Side-chain replacements in a minibinder directed at bacterial aspartate 1-decarboxylase

The target was bacterial aspartate 1-decarboxylase: MAYRKMLKSKIHRACVTQADLDYEGSITISPELLKAANILPYEAVNVWNITAGTRFETYAITGEKGSTDICVNGAAAHLVTPGDLVIIASFTQILEEDCAAHEPTVVFVDQFNRLKEIRPERIGVKNKIPCSA

The starting minibinder was: NAELVRLYFALANVKVEGNRRDQAKVEKAITRVLRRQGFSDQQIQQRIQQFLQRVREFERELRRRLHGHSEHEFRFEFRREMMERVEREFGQ

The two are predicted to dock like this:
């Protein structure tokens, strides 16, 4: 039996609201978003900063219920600025025979990090033609 | 404009927190957006300073209204009301 490390979930284009250099390394995320993305407290996550092009690994801690805060804590605070858009990704081990049916979860949020939609990630079509506008 | 809503909300928060380093960074991000929209540097500076003045006035008003309440209660209410204000002013 072989396992493959597969994307489990991502919180897509969330907004960093605070960067706190004077706290232990972590990322603070509301319990609602953690639940939507199936991320447990202390679970390792990757943070990919779309705005700045930086990336780092840290672990999640639970913010206040109902809060819209996403706070990057510790040394990683140097890698973000409040207002930056990030992807917060989690990974899991999937049995190789189950990988073809695996569908990662994508959590979409609005400009204030409020939950908009949860859906499986679809395989993208290369060379998409955007709508005229 | 969702980008400006996001950035002005961030600016209000870092201003109240007193984080001058992050405030300068957020102001630069707003400047880049407004410059792309065709505003002059003078217009941009004026818009940012006017917004910061309104944030300061709102902060003072809210702290008076919430006199005797915790900093946690102040922060929660500030963020809630500021979300509404920036969405109304800079939203679609």
């Amino acid at each position: 039996m072989a396992y493959r490390k597969m994307l489990k979930s991502k919180i897509h284009r969330a907004c960093v609201t605070q960067a706190d250099l004077d706290y232990e390394g972590s990322i603070t995320i509301s319990p609602e978003l953690l639940k939507a993305a199936n991320i447990l407290p202390y679970e390792a996550v990757n943070v990919w900063n779309i705005t700045a092009g930086t990336r780092f690994e840290t672990y999640a801690i639970t913010g206040e219920k109902g809060s819209t805060d996403i706070c990057v804590n510790g040394a990683a605070a140097h890698l973000v600025t409040p207002g930056d858009l990030v992807i917060i990704a989690s990974f899991t081990q999937i049995l190789e025979e189950d990988c073809a049916a695996h569908e990662p979860t994508v959590v979409f949020v609005d400009q204030f990090n409020r939950l908009k939609e949860i859906r499986p990630e679809r395989i993208g079509v290369k060379n998409k033609i955007p709508c005229s506008a | 404009n969702a980008e400006l809503v996001r950035l002005y909300f961030a600016l209000a928060n870092v201003k109240v927190e007193g984080n001058r380093r992050d405030q300068a960074k957020v102001e630069k991000a707003i400047t880049r957006v407004l410059r792309r929209q065709g505003f002059s540097d003078q217009q941009i500076q004026q818009r940012i300073q006017q917004f910061l003045q309104r944030v300061r006035e709102f902060e003072r008003e809210l702290r008076r209204r919430l006199h005797g309440h915790s900093e946690h209660e102040f922060r929660f209410e500030f963020r809630r009301e500021m979300m509404e204000r920036v969405e109304r002013e800079f939203g679609q």

All structures and outcomes described here were computed by a structure prediction model rather than measured, and real binding may differ.

(1) The first variant made the binder replacements F9Y and E87D, where both original residues rested against target Phe112. Predicted binding was essentially unchanged, and the starting design remained the running best. Both new side chains still met Phe112, and Asp87 added a hydrogen bond to target Gln111, suggesting that this patch tolerated conservative changes.

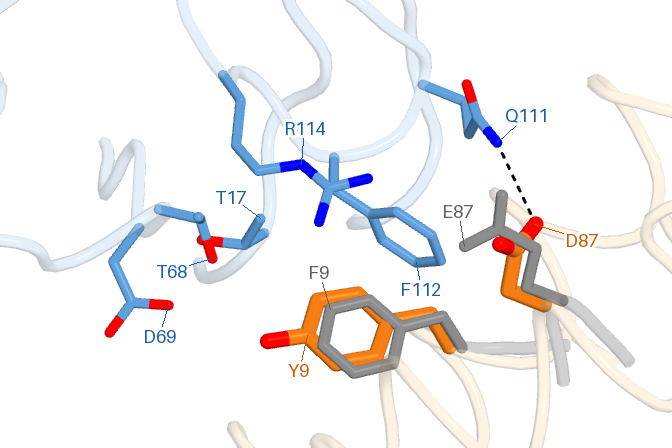
F9Y and E87D near target Gln111 and Phe112, with old side chains in gray, new ones in orange and target residues in blue. Here and below, any dashes link polar atoms that lie close in one sampled model; some don't hold up in repeat predictions, and the text doesn't count them.

(2) V26I, L34G, M83L and V86I were introduced together. Binder Val26 had touched target Pro82, Met83 and Val86 had shared target Phe112, and Leu34 had no stable contact. The modelled interface deteriorated sharply, leaving no reliable binding pose. Glycine may have destabilized helix 2, or the reshaped hydrophobic side chains may have fitted poorly.

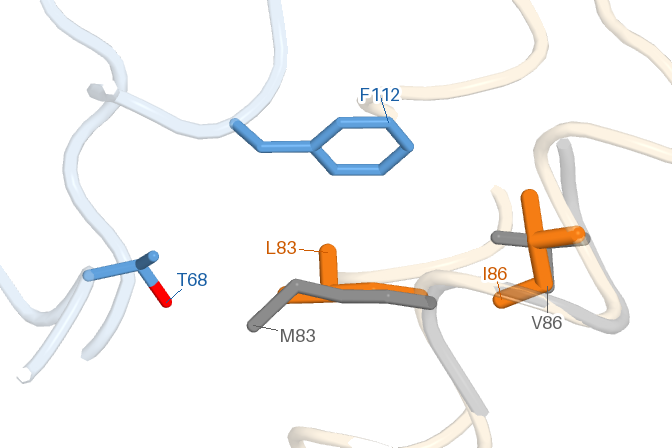
M83L and V86I beside target Thr68 and Phe112.

(3) The next variant combined V5L, A10L, N19V and D22L. Binder Val5 had contacted target Gln111 and Phe112, Ala10 and Asp22 had met target Pro82, and Asn19 had grazed target Ala19. Predicted binding was much weaker. The binder could not be placed with confidence, perhaps because leucine crowded positions 5 and 10.

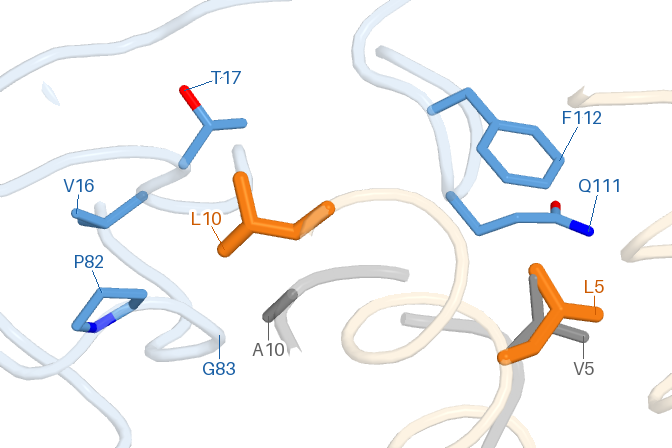
V5L and A10L with target Pro82, Gln111 and Phe112.

(4) A2D, D22Q, R79N and E84R altered charges on three binder helices. Ala2 had brushed target Gln111, Asp22 had lain against target Pro82, Arg79 had formed a salt bridge with target Asp69, and Glu84 had no steady partner. Predicted affinity was higher, and all four replacements entered the running best. Gln22 kept the Pro82 contact, Asn79 scarcely reached Asp69, and binder Lys25 gained a hydrogen bond to the backbone of target Val80. A neutral amide may have suited the Pro82 loop better than a carboxylate, although no replacement was tested alone.

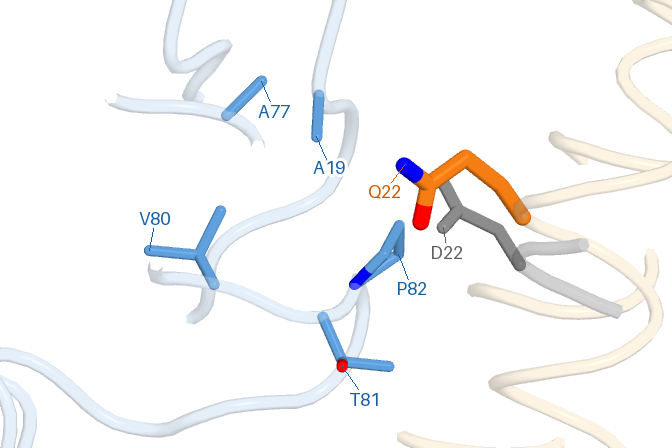
D22Q among target Ala19, Val80, Thr81 and Pro82.

(5) M83L was paired with G91N. Binder Met83 had packed against target Thr68 and Phe112, whereas Gly91, in a loop, made no lasting contact. The pair was expected to hurt binding severely, and no dependable pose emerged. This second setback involving Leu83 suggested that its shape fitted poorly, though an effect of Asn91 could not be excluded.

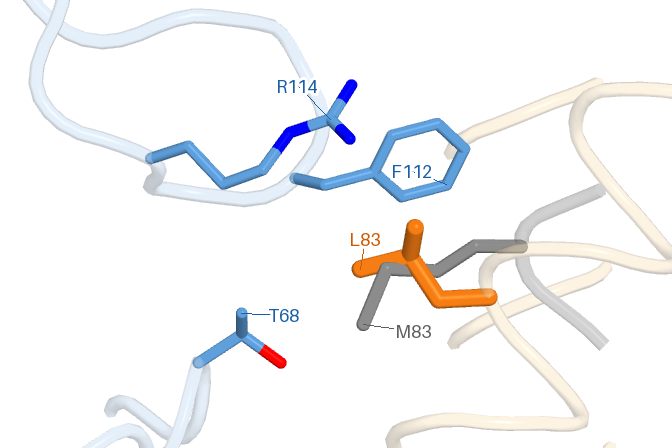
M83L near target Thr68, Phe112 and Arg114.

(6) N19F and R21E changed two peripheral binder residues, Asn19 and Arg21, which had lightly touched target Ala19 and His78, respectively. Predicted affinity was far lower. Phe19 only skimmed target Gln18, and Glu21 found no steady partner. Binder Glu17 also lost its hold on Gln18, and Lys25 its bond to target Val80, so changes at the rim apparently disturbed neighbouring contacts.

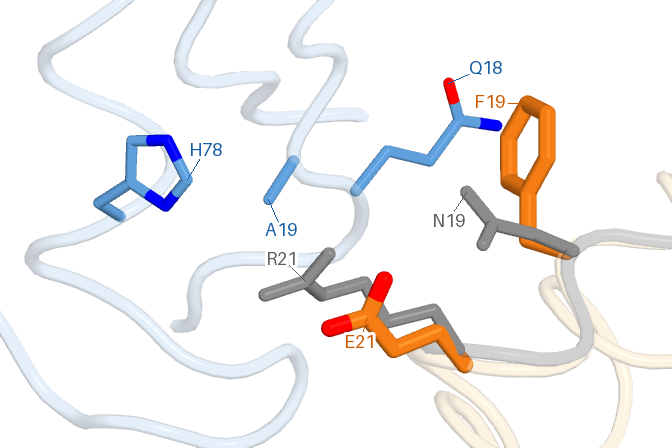
N19F and R21E with target Gln18, Ala19 and His78.

(7) R6L and L7Y replaced neighbours on binder helix 1. Arg6 had lain across target Cys15, Leu85 and Gln111 and hydrogen-bonded to the backbone of target Gly83, while Leu7 had grazed target Pro82 and Gly83. The modelled interface deteriorated greatly, with no convincing pose. Leucine cannot supply arginine's side-chain hydrogen bond, a plausible cause, although the bulkier Tyr7 may also have interfered.

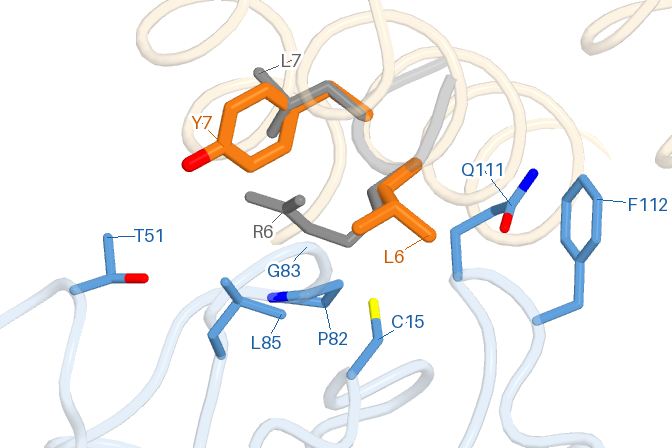
R6L and L7Y, overlaid on the earlier pose, near target Cys15, Gly83 and Leu85.

(8) This variant carried F9Y, Q22D, V26I and F76H. Binder Phe9 had contacted target Phe112, Gln22 and Val26 had met target Pro82, and Phe76 had just reached target Gly66. Predicted binding was weaker. The Phe112 and Pro82 contacts persisted and Ile26 added target Thr81, but His76 had no stable contact and binder Lys25 lost its bond to target Val80. The result was consistent with a preference for glutamine over aspartate at position 22, without isolating it.

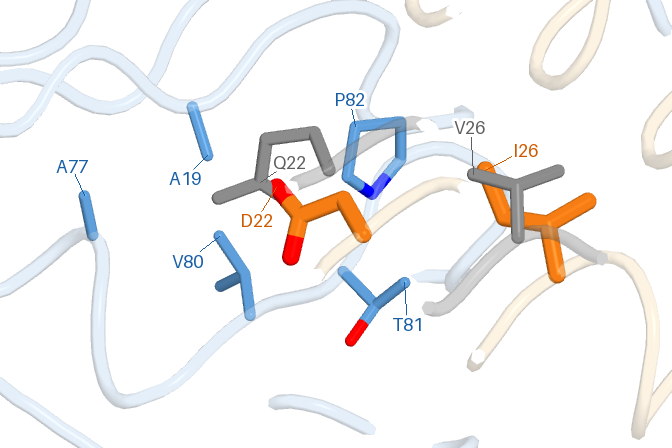
Q22D and V26I beside target Val80, Thr81 and Pro82.

(9) F9D, A10S, E17L and H72A affected binder residues that had contacted target Phe112, Pro82, Gln18 and Glu64, respectively. Predicted affinity was much lower, and the binder's placement became uncertain. Putting a charge against an aromatic ring and removing the hydrogen bond to Gln18 were both possible causes.

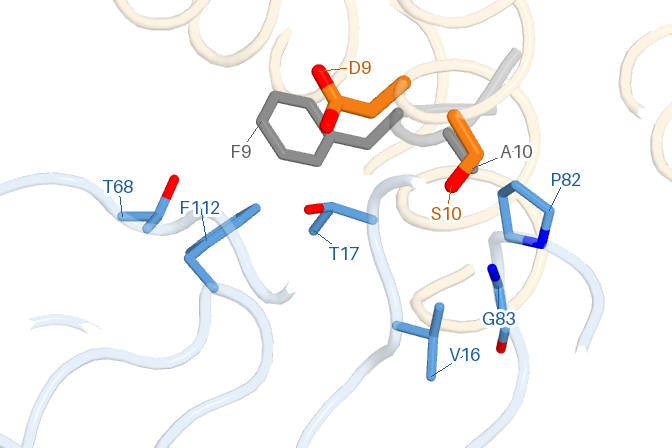
F9D and A10S near target Pro82, Gly83 and Phe112.

(10) R6V, F9M, N79G and M83Q came next. Binder Arg6 had bonded to target Gly83, Phe9 and Met83 had packed against target Phe112, and Asn79 had brushed target Asp69. The combination was expected to hurt binding greatly, and it yielded no trustworthy pose. Loss of the arginine, a glycine within helix 4 and a polar residue at position 83 could each have contributed.

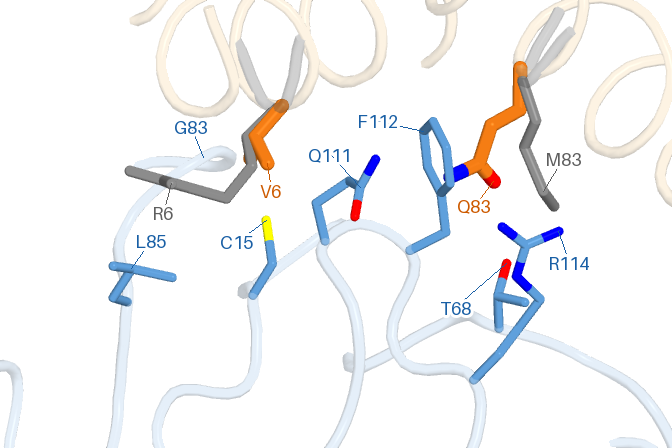
R6V and M83Q, overlaid on the earlier pose, with target Thr68, Gly83 and Phe112.

(11) V5S and M83I changed two binder residues that touched target Phe112, with Met83 also meeting target Thr68. The modelled interface improved, making this variant the running best. Both replacements preserved that packing, and Ser5 added a hydrogen bond to target Gln111. Binder Asp2 also bonded to Gln111 and Phe76 settled against target Gly66, while binder Glu87 and Lys25 lost their bonds to target Gln111 and Val80. A small hydroxyl side chain may have let helix 1 engage the Gln111 amide, while isoleucine kept position 83 hydrophobic.

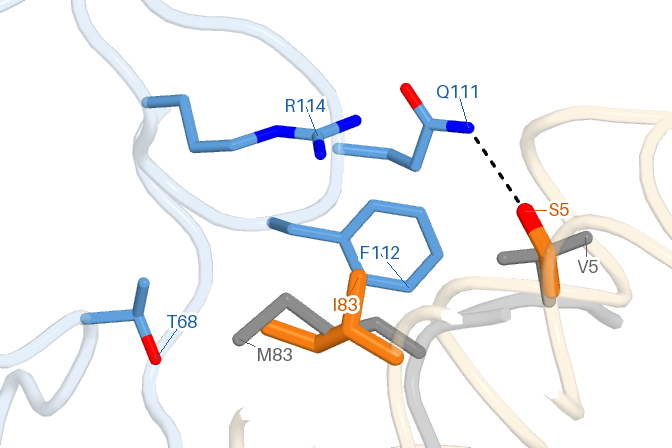
V5S and M83I with target Thr68, Gln111 and Phe112.

(12) E17N and E87I replaced two binder glutamates. Glu17 had hydrogen-bonded to target Gln18, and Glu87 had touched target Phe112 while forming a salt bridge with target Arg114. Predicted affinity stayed about level, and the running best was retained. Asn17 hardly reached Gln18 and Ile87 kept only the Phe112 contact, suggesting that neither polar interaction was essential.

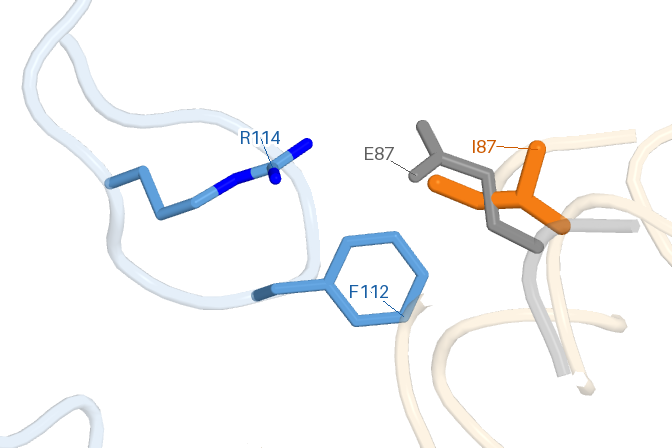
E87I beside target Phe112 and Arg114.

(13) S5N accompanied Q22L. Binder Ser5 had bonded to target Gln111, while Gln22 had bonded to the backbone of target Ala19 and rested on target Pro82. The modelled interface deteriorated. Asn5 and Leu22 still packed against the target but made neither hydrogen bond, and binder Glu17 lost its packing against target Gln18. Packing alone apparently did not compensate for the lost bonds.

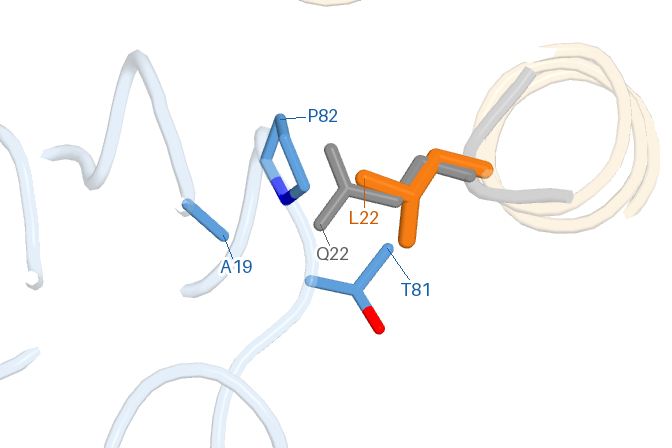
Q22L near target Ala19, Thr81 and Pro82.

(14) F9Y, F76H, N79R and I83E were tested together. Binder Phe9 and Ile83 had shared target Phe112, Phe76 had covered target Gly66, and Asn79 had hydrogen-bonded to target Asp69. Predicted binding was far weaker. Tyr9 kept its contact and His76 did not; Arg79 formed a salt bridge with Asp69, and Glu83 formed one with target Arg114 and a hydrogen bond to target Thr68. The cost of placing a carboxylate against Phe112, or of losing Phe76, may have outweighed these gains.

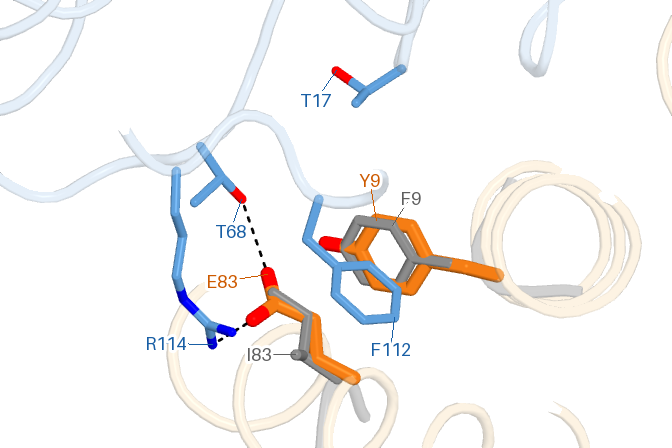
F9Y and I83E among target Thr68, Phe112 and Arg114.

(15) Another variant combined F9K, V14F, Q22N and E87P. Binder Phe9 and Glu87 had contacted target Phe112, and Val14 and Gln22 had contacted target Pro82. Predicted affinity was drastically lower, with no well-defined pose. Proline may have distorted helix 4, and Phe14 may have been too large beside Pro82.

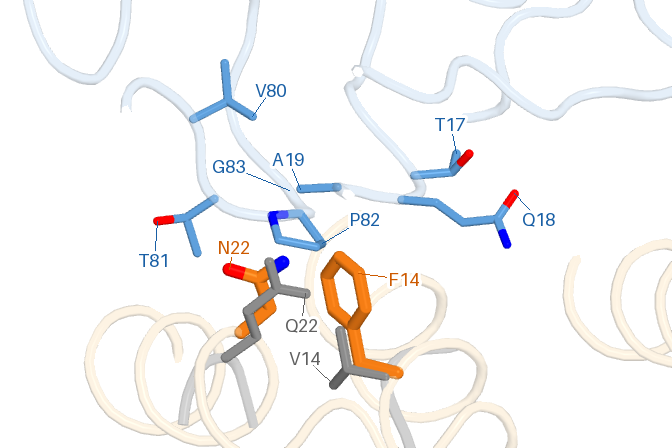
V14F and Q22N, overlaid on the earlier pose, near target Ala19 and Pro82.

(16) F9N and E17K both lay on binder helix 1, where Phe9 had met target Phe112 and Glu17 had bonded to target Gln18. Predicted binding was stronger, and the pair was carried into the running best. Asn9 and Lys17 maintained those interactions, while binder His72 gained a hydrogen bond to target Glu64 and Phe76 reached target Ser67. Contacts at the replaced positions did not explain the gain, which may have reflected a small adjustment of helix 4.

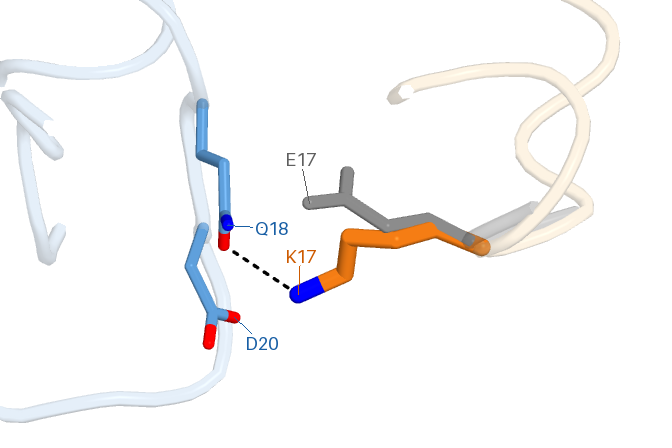
E17K with target Gln18 and Asp20.

(17) D2N was combined with three reversions, S5V, K17E and N79R. Binder Asp2 and Ser5 had bonded to target Gln111, Lys17 had bonded to target Gln18, and Asn79 had grazed target Asp69. The set was expected to hurt binding. All three hydrogen bonds disappeared, as did the bond from binder Arg6 to target Gly83 and the contact of binder Val86 with target Phe112. Arg79 paired with Asp69 and bonded to Gln18, but this apparently did not offset the losses.

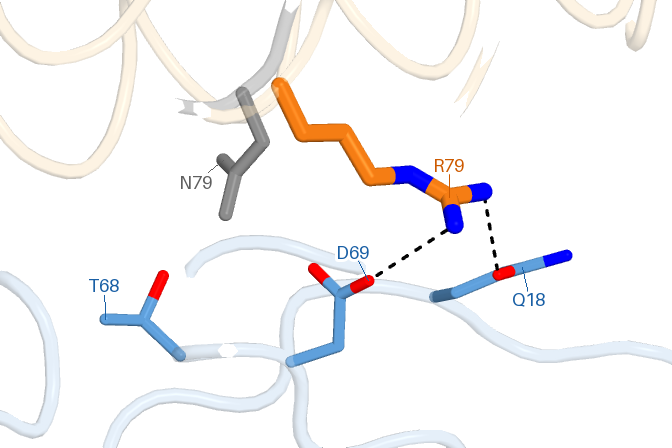
N79R near target Gln18, Thr68 and Asp69.

(18) S5T and K25R were both conservative replacements. Binder Ser5 had bonded to target Gln111 and touched target Phe112, and Lys25 had lain against target Thr81. The modelled interface deteriorated severely. Thr5 packed against both partners without the hydrogen bond, whereas Arg25 gained a bond to Thr81. Threonine's extra methyl group may have misdirected its hydroxyl, but the contacts did not account for so large an effect.

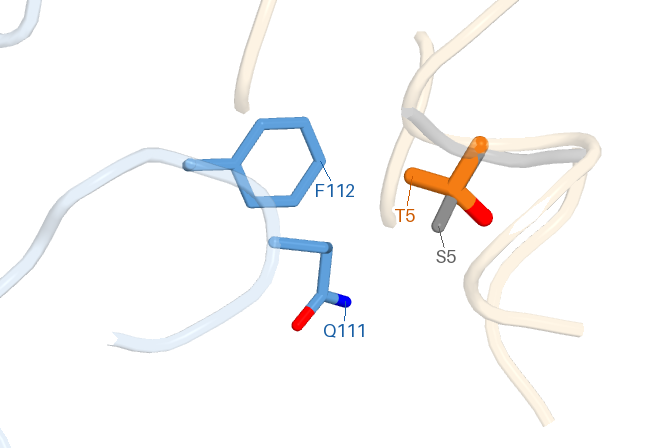
S5T beside target Gln111 and Phe112.

The best design overall was variant 16, which carried A2D, V5S, F9N, E17K, D22Q, R79N, M83I and E84R. Its predicted binding was far stronger than that of the starting design, and its interface was modelled with confidence.

Its sequence was: NDELSRLYNALANVKVKGNRRQQAKVEKAITRVLRRQGFSDQQIQQRIQQFLQRVREFERELRRRLHGHSEHEFRFEFNREMIRRVEREFGQ

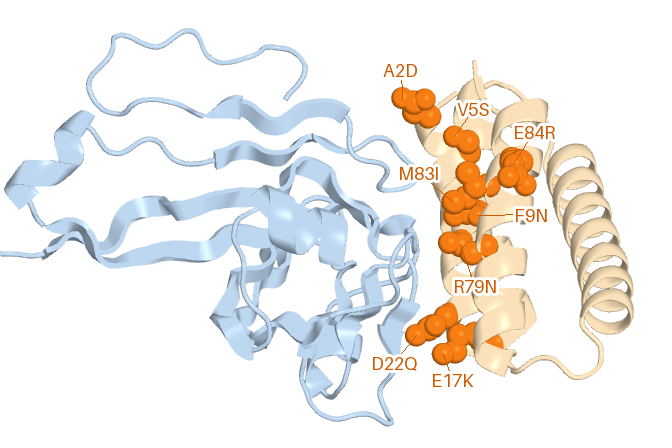
The final complex, with the target in pale blue, the binder in pale orange and side chains that differ from the start as orange spheres.

The predictions favored a binder that packed around target Pro82 and Phe112 and made hydrogen bonds nearby. Pro82 was met by the compact binder residues Ala10, Val14 and Val26, and by Gln22, whose amide reached the backbone of target Ala19. Phe112 was met by hydrophobic Ile83 and Val86 on the binder, with more latitude at position 9 (phenylalanine, tyrosine or asparagine) and position 87 (glutamate, aspartate or isoleucine). Along helix 1, the favored side chains were Asp2 and a small Ser5 for target Gln111, Arg6 for the backbone of target Gly83, and Lys17 for target Gln18. Binder His72 and aromatic Phe76 engaged the target loop from Glu64 to Ser67.

The predictions disfavored variants that lost binder Arg6, Gln22 or Phe76, enlarged positions 5, 10 or 14, put leucine or a polar residue at position 83, or placed glycine or proline within a helix, although these replacements always came with others. Additional salt bridges, including the one from binder Arg79 to target Asp69, did not ensure higher predicted affinity.